# Fitting a nanobody to SsrA-binding protein

The nanobody in this study covered a patch of strands and loops on bacterial SsrA-binding protein. That surface offered phenylalanine and leucine side chains for hydrophobic contact, along with arginines, aspartates and backbone atoms for polar partners.

Target sequence: MKIFNRRAKHDYFLLESIEAGIALTGNEAKSLLLGRAELGSSFVRIRDGEAWLVGVNIPPHGGIQGHDPLRLRKLLLNKEEITSLETKMKQQKLTLVPVSLYNKGRLIKAKLALARGKRQFEKREAKRRKDLDREAEIALKDR

Starting nanobody: EVQLVESGGGVVQPGGSLRLSCVASRILVSEHIMAWYRQTPGNQRDWLATIYPNGILLYADSVKGRFTVSRDNAKNTVYLQMNSLRPEDTALYYCRDVDDNYWGQGTLVTVSS

Predicted structure:
């Protein structure tokens, strides 16, 4: 099983990555093994020395009641890794996003990437490119 | 700090409609994952609906076709339109900012014949 965050490369410049475990319920694990999750707009929040996977929607397997598809899920990383990620996020103003979820034997893992949002960067780059394209078009016509 | 204030609850007959509002402060509802839940006494909160920053809407099977989540970014407000209400919809309804894991105080909806 492998589930991709298809919006990650669209929304972000992806930088270095790290693998983490995820604290899941049995029902969540069953849904993931069937490839059922929505990862768009999800991210990792570091709070009080712990890393939390936020906004991943894992629907219930078998229609159970009381299931919270947006439950906060603890990521299994050691303290050195969490500290390193938090420092880079603060110093470089980066976010941390899940790129994919996959099974590794009996365990479900997440590939996490440090990321910089494209929205503001793309707006500036798109405007610059549009200006350059217009100048080139004008130059071709001005013969 | 985030504050979420729900309103619009009340008493309504079966088959009736209500619109709940959740006014947010210190966050933009357009930038956070916002969700509605409800809770009856002695039970865990049940997820009902989510609105994502990109506009994706998700609903619990129990409310699909009857409830609609929406938002008004100019008023910084998330709505839950509840139609075809049933006695089992009687509950305390909560708005949640999923990004920061903050909850409102809830608004009571009573559906009685």
């Amino acid at each position: 099983m492998k589930i991709f965050n298809r919006r990650a490369k669209h929304d972000y410049f992806l930088l270095e990555s790290i693998e983490a475990g995820i604290a899941l319920t049995g029902n969540e694990a069953k849904s993931l093994l069937l490839g059922r999750a929505e990862l768009g707009s999800s991210f990792v929040r570091i709070r009080d020395g712990e890393a939390w996977l936020v906004g991943v929607n894992i629907p219930p397997h078998g229609g159970i009641q009381g299931h919270d598809p947006l439950r906060l899920r603890k990521l299994l990383l050691n303290k050195e890794e969490i500290t390193s990620l938090e420092t880079k996020m603060k110093q470089q103003k980066l976010t941390l996003v899940p790129v994919s979820l996959y099974n590794k034997g009996r365990l479900i893992k997440a590939k996490l990437a440090l990321a910089r949002g494209k929205r503001q960067f793309e707006k500036r780059e798109a405007k610059r490119r549009k200006d350059l394209d217009r100048e080139a078009e004008i130059a071709l016509k001005d013969r | 700090e985030v504050q979420l204030v729900e309103s619009g609850g009340g008493v309504v007959q079966p088959g009736g409609s209500l619109r709940l509002s959740c006014v947010a402060s210190r966050i933009l509802v357009s930038e956070h994952i916002m969700a509605w839940y409800r809770q009856t006494p002695g039970n865990q909160r049940d997820w009902l609906a989510t609105i994502y920053p990109n506009g994706i809407l998700l609903y619990a099977d129990s409310v699909k076709g009857r409830f609609t989540v929406s938002r008004d970014n100019a008023k910084n407000t998330v709505y839950l339109q509840m139609n075809s209400l049933r006695p089992e919809d009687t509950a305390l309804y909560y708005c949640r900012d999923v990004d920061d894991n903050y909850w409102g105080q809830g608004t009571l909806v009573t559906v009685s014949s």

Residues are numbered sequentially along each chain, not by an antibody scheme. Every structure and outcome here came from prediction, and none was measured.

## Round 1: p.Ile33Val

This change shortened the binder's Ile33, a CDR1 residue resting on target Gly55. It was predicted to impair binding severely. The model found no reliable binding arrangement, suggesting that the starting interface was sensitive to the loss of even one methyl group.

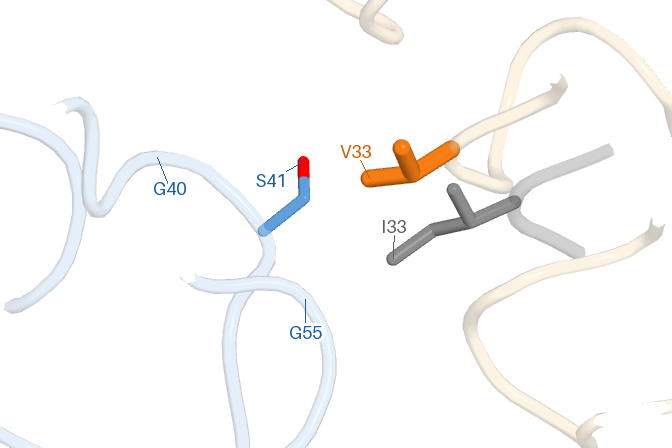
The p.Ile33Val change near target Gly40, Ser41 and Gly55, with the old side chain gray, the new one orange and target residues blue. These views use one predicted model apiece and draw its polar contacts as dashes; the description keeps to bonds found in a majority of the models.

## Round 2: p.Tyr52His

In CDR2, Tyr52 hydrogen-bonded to the backbone of target Gly55. With histidine there, the nanobody was far less likely to bind, by the model, and could not be placed with confidence. The shorter side chain probably could not reach that backbone.

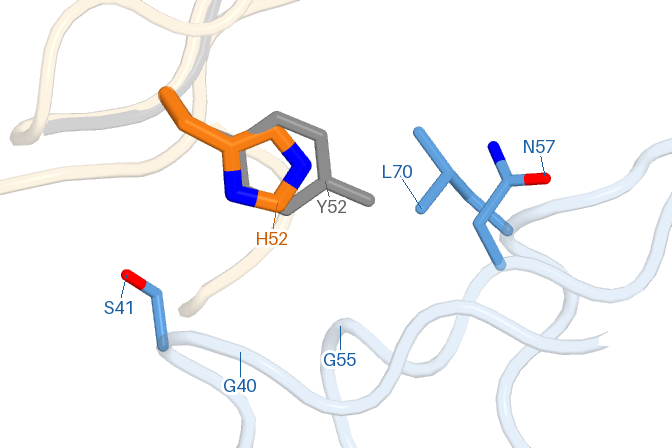
The p.Tyr52His variant laid onto the earlier pose, near target Ser41, Gly55 and Asn57.

## Round 3: p.Thr50Val and p.Arg96Val

Valines replaced Thr50, which lay against target Leu70, and CDR3's Arg96, which formed a salt bridge with target Asp68. The pair was predicted to diminish binding sharply. No dependable complex emerged. Losing the charge pair was a plausible cause, though neither change was tested alone.

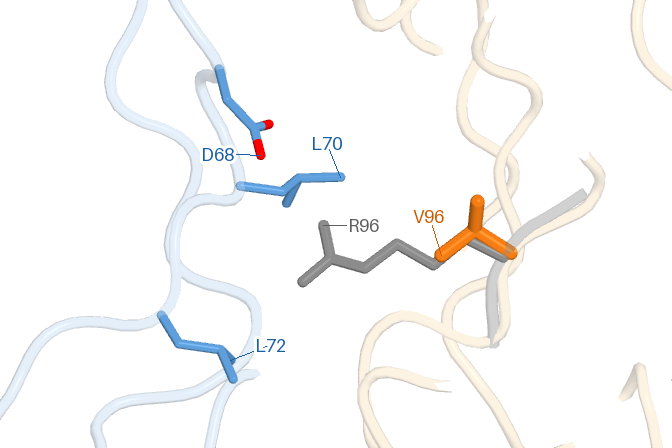
The p.Arg96Val change overlaid on the earlier pose, with target Asp68, Leu70 and Leu72.

## Round 4: p.Arg96Tyr and p.Asn101Tyr

Tyrosines replaced Arg96, the partner of target Asp68, and Asn101, which touched target Leu72. A much weaker binder was expected. Its placement was uncertain, perhaps because the salt bridge was again missing, or because two rings crowded the interface.

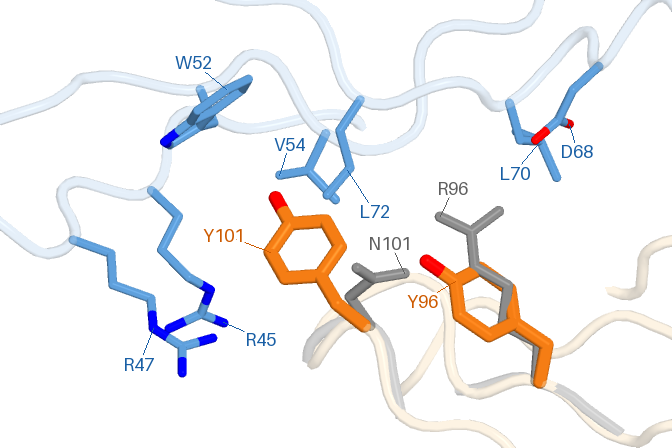
The p.Arg96Tyr and p.Asn101Tyr changes on the earlier pose, near target Asp68, Leu70 and Leu72.

## Round 5: p.Ile33Leu

Ile33, against target Gly55, became its isomer leucine. The swap was predicted to impair binding heavily. No trustworthy arrangement appeared, hinting that side-chain shape mattered in the starting nanobody, which remained the best design so far.

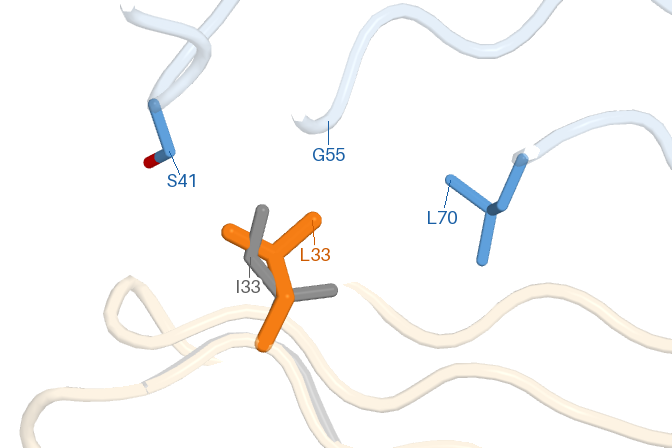
The p.Ile33Leu variant on the earlier pose, beside target Ser41, Gly55 and Leu70.

## Round 6: p.Pro53Ile and p.Leu58Thr

In CDR2, Pro53 grazed target Ser41, while Leu58 leaned on target Asn57. Replacing both was predicted to improve binding, and the changes were kept.

Ile53 only brushed target Phe43, and Thr58 had no lasting partner, but the nanobody shifted. Its Ile33 now met target Phe43, while framework residues Gln44 and Trp47 reached target Gly66 and Leu70, respectively. Binder Asp99 lost contact with Phe43. The benefit may have come from this reseating more than from the new side chains' own contacts.

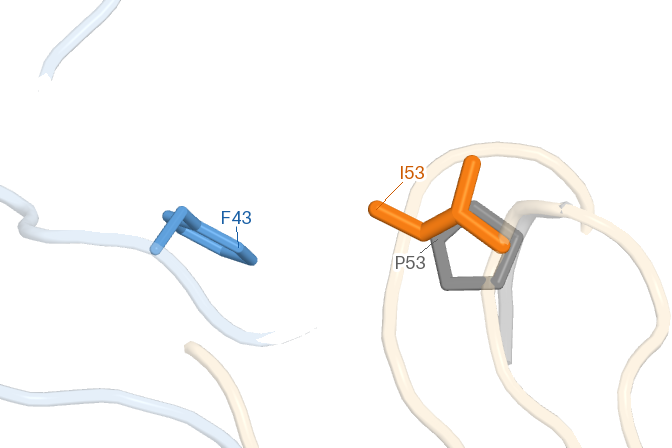
The p.Pro53Ile change beside target Phe43, with the old binder laid onto the new pose.

## Round 7: p.Asp99Ile

CDR3's Asp99 lay against target Arg45 and formed a salt bridge with it. Isoleucine in its place was predicted to boost binding and was carried forward.

Ile99 touched both Arg45 and target Phe43, although binder Arg96 lost a hydrogen bond to the backbone of target Leu70. Covering the aromatic ring apparently outweighed the lost polar interactions.

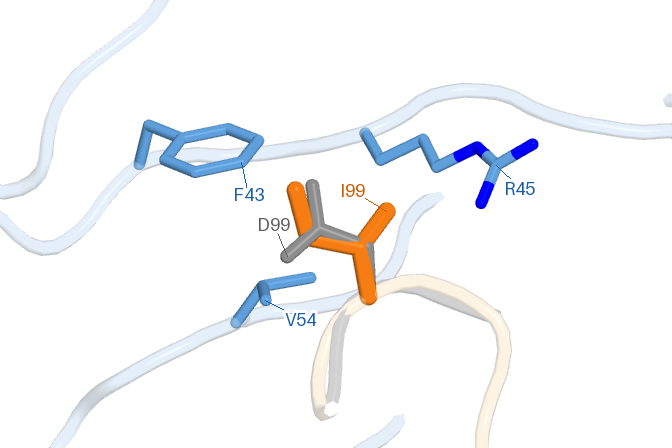
The p.Asp99Ile change among target Phe43, Arg45 and Val54.

## Round 8: p.Asn54Trp

The binder's Asn54, hydrogen-bonded to target Ser41, became tryptophan. By the model, this variant was far less likely to bind than the best design so far. It had no convincing placement, possibly because the large ring sacrificed the bond and did not fit.

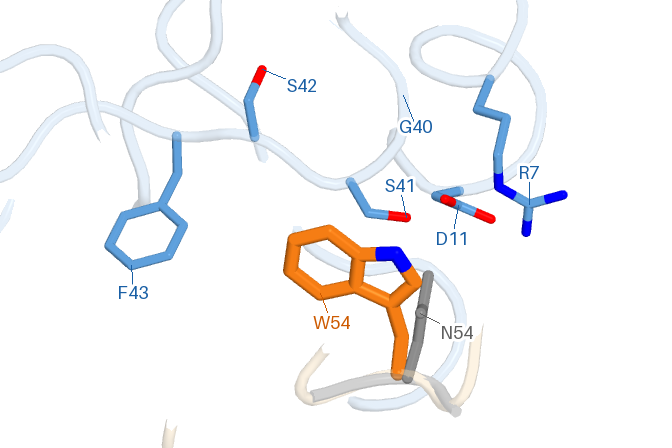
The p.Asn54Trp variant on the earlier pose, near target Arg7, Asp11 and Ser41.

## Round 9: p.Ile56Val and p.Ile99Thr

Two binder isoleucines shrank: Ile56, against target Arg7, and Ile99, against target Phe43 and Arg45. The result was expected to be a much stronger binder and became the best design so far.

Val56 skimmed target Arg7 and Ser41, and Thr99 kept both partners. Elsewhere, Ile33 gained contact with target Val54, and Ile53 settled onto target Phe43. Smaller side chains may have let these neighbors sit closer, but the credit could not be divided.

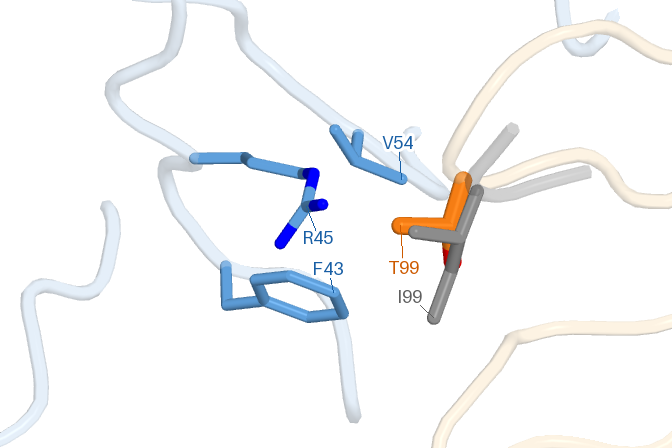
The p.Ile99Thr change with target Phe43, Arg45 and Val54.

## Round 10: p.Asn54Asp and p.Val56Ile

Asn54, bonded to target Ser41, became aspartate, and Val56, lightly touching target Arg7 and Ser41, reverted to isoleucine. Predicted binding was about the same, so neither was adopted.

Asp54 preserved the hydrogen bond but sat near the like charge of target Asp11, while Ile56 regained fuller contact with Arg7. These effects may have offset each other.

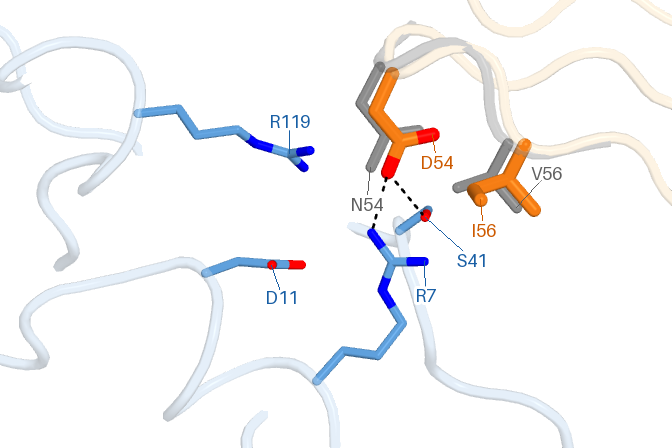
The p.Asn54Asp and p.Val56Ile changes near target Arg7, Asp11 and Ser41.

## Round 11: p.Ile53Met and p.Thr58Leu

Ile53 rested on target Phe43, and Thr58 had no consistent contact. Exchanging them was predicted to diminish binding. Met53 still met Phe43, and Leu58 added target Glu38 and Asn57, so the contacts did not explain the decline.

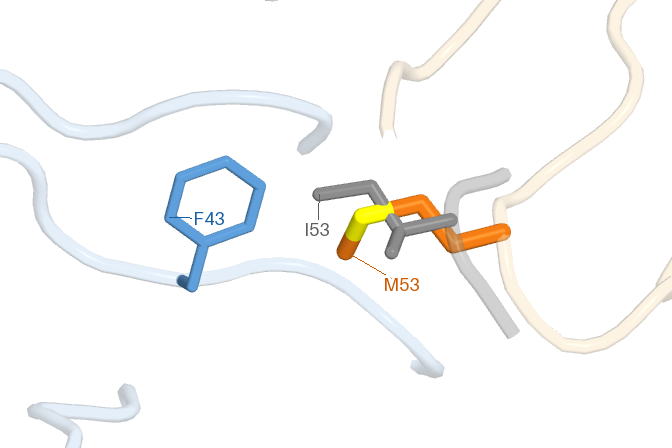
The p.Ile53Met change beside target Phe43.

## Round 12: p.Thr99Val and p.Asp100Leu

Thr99 touched target Phe43 and Arg45, while Asp100 formed salt bridges with target Arg45 and Arg47. Making both hydrophobic left predicted binding roughly unchanged, and the pair was not kept.

Val99 held the same contacts, whereas Leu100 merely grazed Arg45. The salt bridges seemed dispensable here, perhaps because exposed charges also interact well with water.

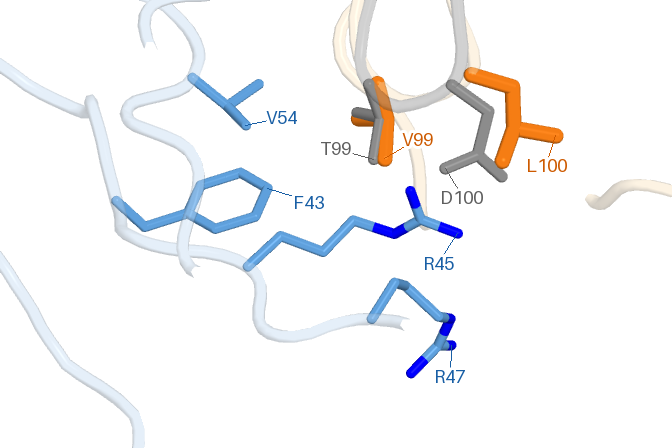
The p.Thr99Val and p.Asp100Leu changes with target Phe43, Arg45 and Arg47.

## Round 13: p.Ile33Thr and p.Asn54Ile

Ile33, against target Phe43 and Val54, turned polar, while Asn54, bonded to target Ser41, turned hydrophobic. A far weaker binder was expected. The model could not position it reliably, and either poorer hydrophobic contact or the missing hydrogen bond could have been responsible.

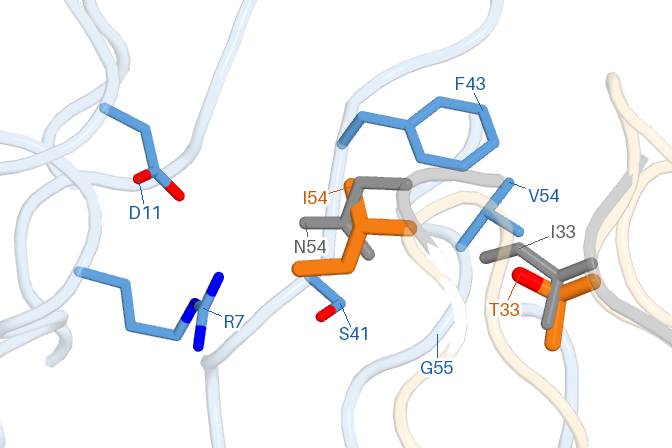
The p.Ile33Thr and p.Asn54Ile changes near target Ser41, Phe43 and Val54.

## Round 14: p.Asn101Arg and p.Tyr102Arg

Arginines replaced Asn101, on target Leu72, and Tyr102, just within reach of target Arg47. This was predicted to impair binding. Arg101 still touched Leu72, but Arg102 found no stable partner. Extra positive charge may have suited this arginine-bearing surface poorly.

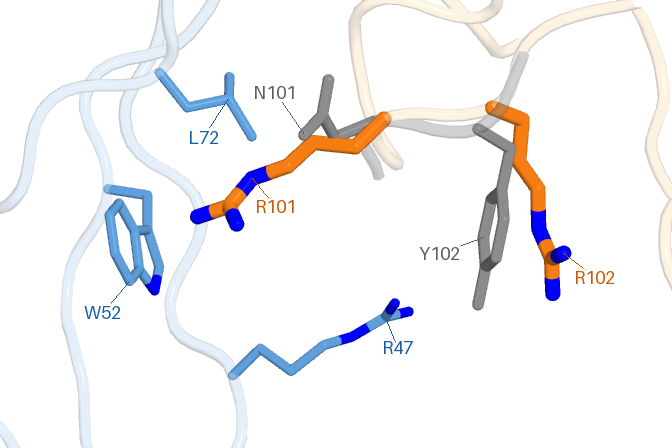
The p.Asn101Arg and p.Tyr102Arg changes with target Arg47, Trp52 and Leu72.

## Round 15: p.Ile33Leu and p.Tyr102Ile

Ile33 contacted target Phe43 and Val54, and Tyr102 brushed target Arg47. With both replaced, the nanobody was about as likely to bind, by the model, and the changes were set aside.

Leu33 lightly touched target Val54 and Gly55, and Ile102 made no persistent contact. Leucine fared differently than in round 5, perhaps because the reseated interface was more forgiving.

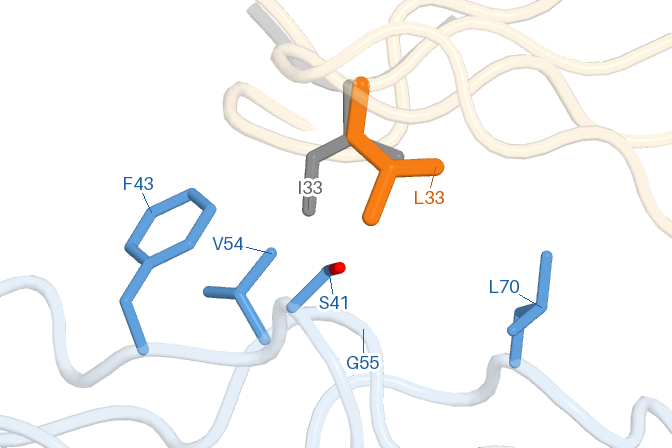
The p.Ile33Leu change among target Phe43, Val54 and Gly55.

## What this target wants from a binder

The best design overall came from round 9 and carried p.Pro53Ile, p.Ile56Val, p.Leu58Thr and p.Asp99Thr. It was expected to be a far stronger binder than the start, with a confidently modelled interface.

Final sequence: EVQLVESGGGVVQPGGSLRLSCVASRILVSEHIMAWYRQTPGNQRDWLATIYINGVLTYADSVKGRFTVSRDNAKNTVYLQMNSLRPEDTALYYCRDVTDNYWGQGTLVTVSS

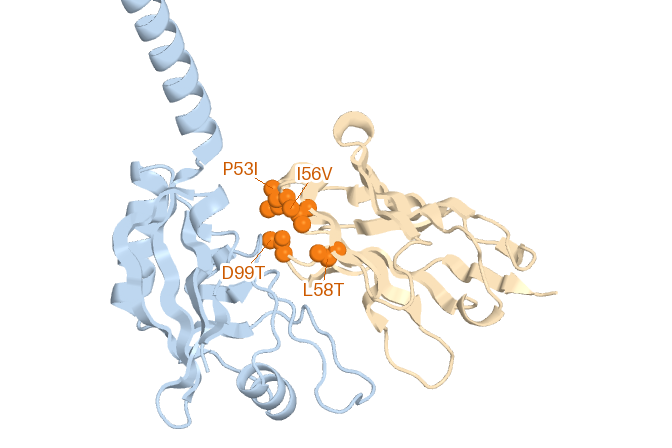
The whole final complex, with the target pale blue, the binder pale orange and side chains that differ from the start as orange spheres.

The predictions favored hydrophobic cover for target Phe43, supplied by binder Ile33 and Ile53, with a compact, uncharged residue at position 99 alongside. Binder Trp47, Thr50 and Val98 surrounded target Leu70. The favored polar anchors were Tyr52 for the backbone of target Gly55, a small hydrogen-bonding residue at 54 for target Ser41, and Arg96, joined by Tyr37, for target Asp68.

The predictions argued against shrinking binder residue 33 or 52, or placing a bulky hydrophobic group at 54. On the evidence of paired changes only, they also disfavored removing Arg96 or adding arginines at 101 and 102, while tolerating the loss of Asp100's salt bridges.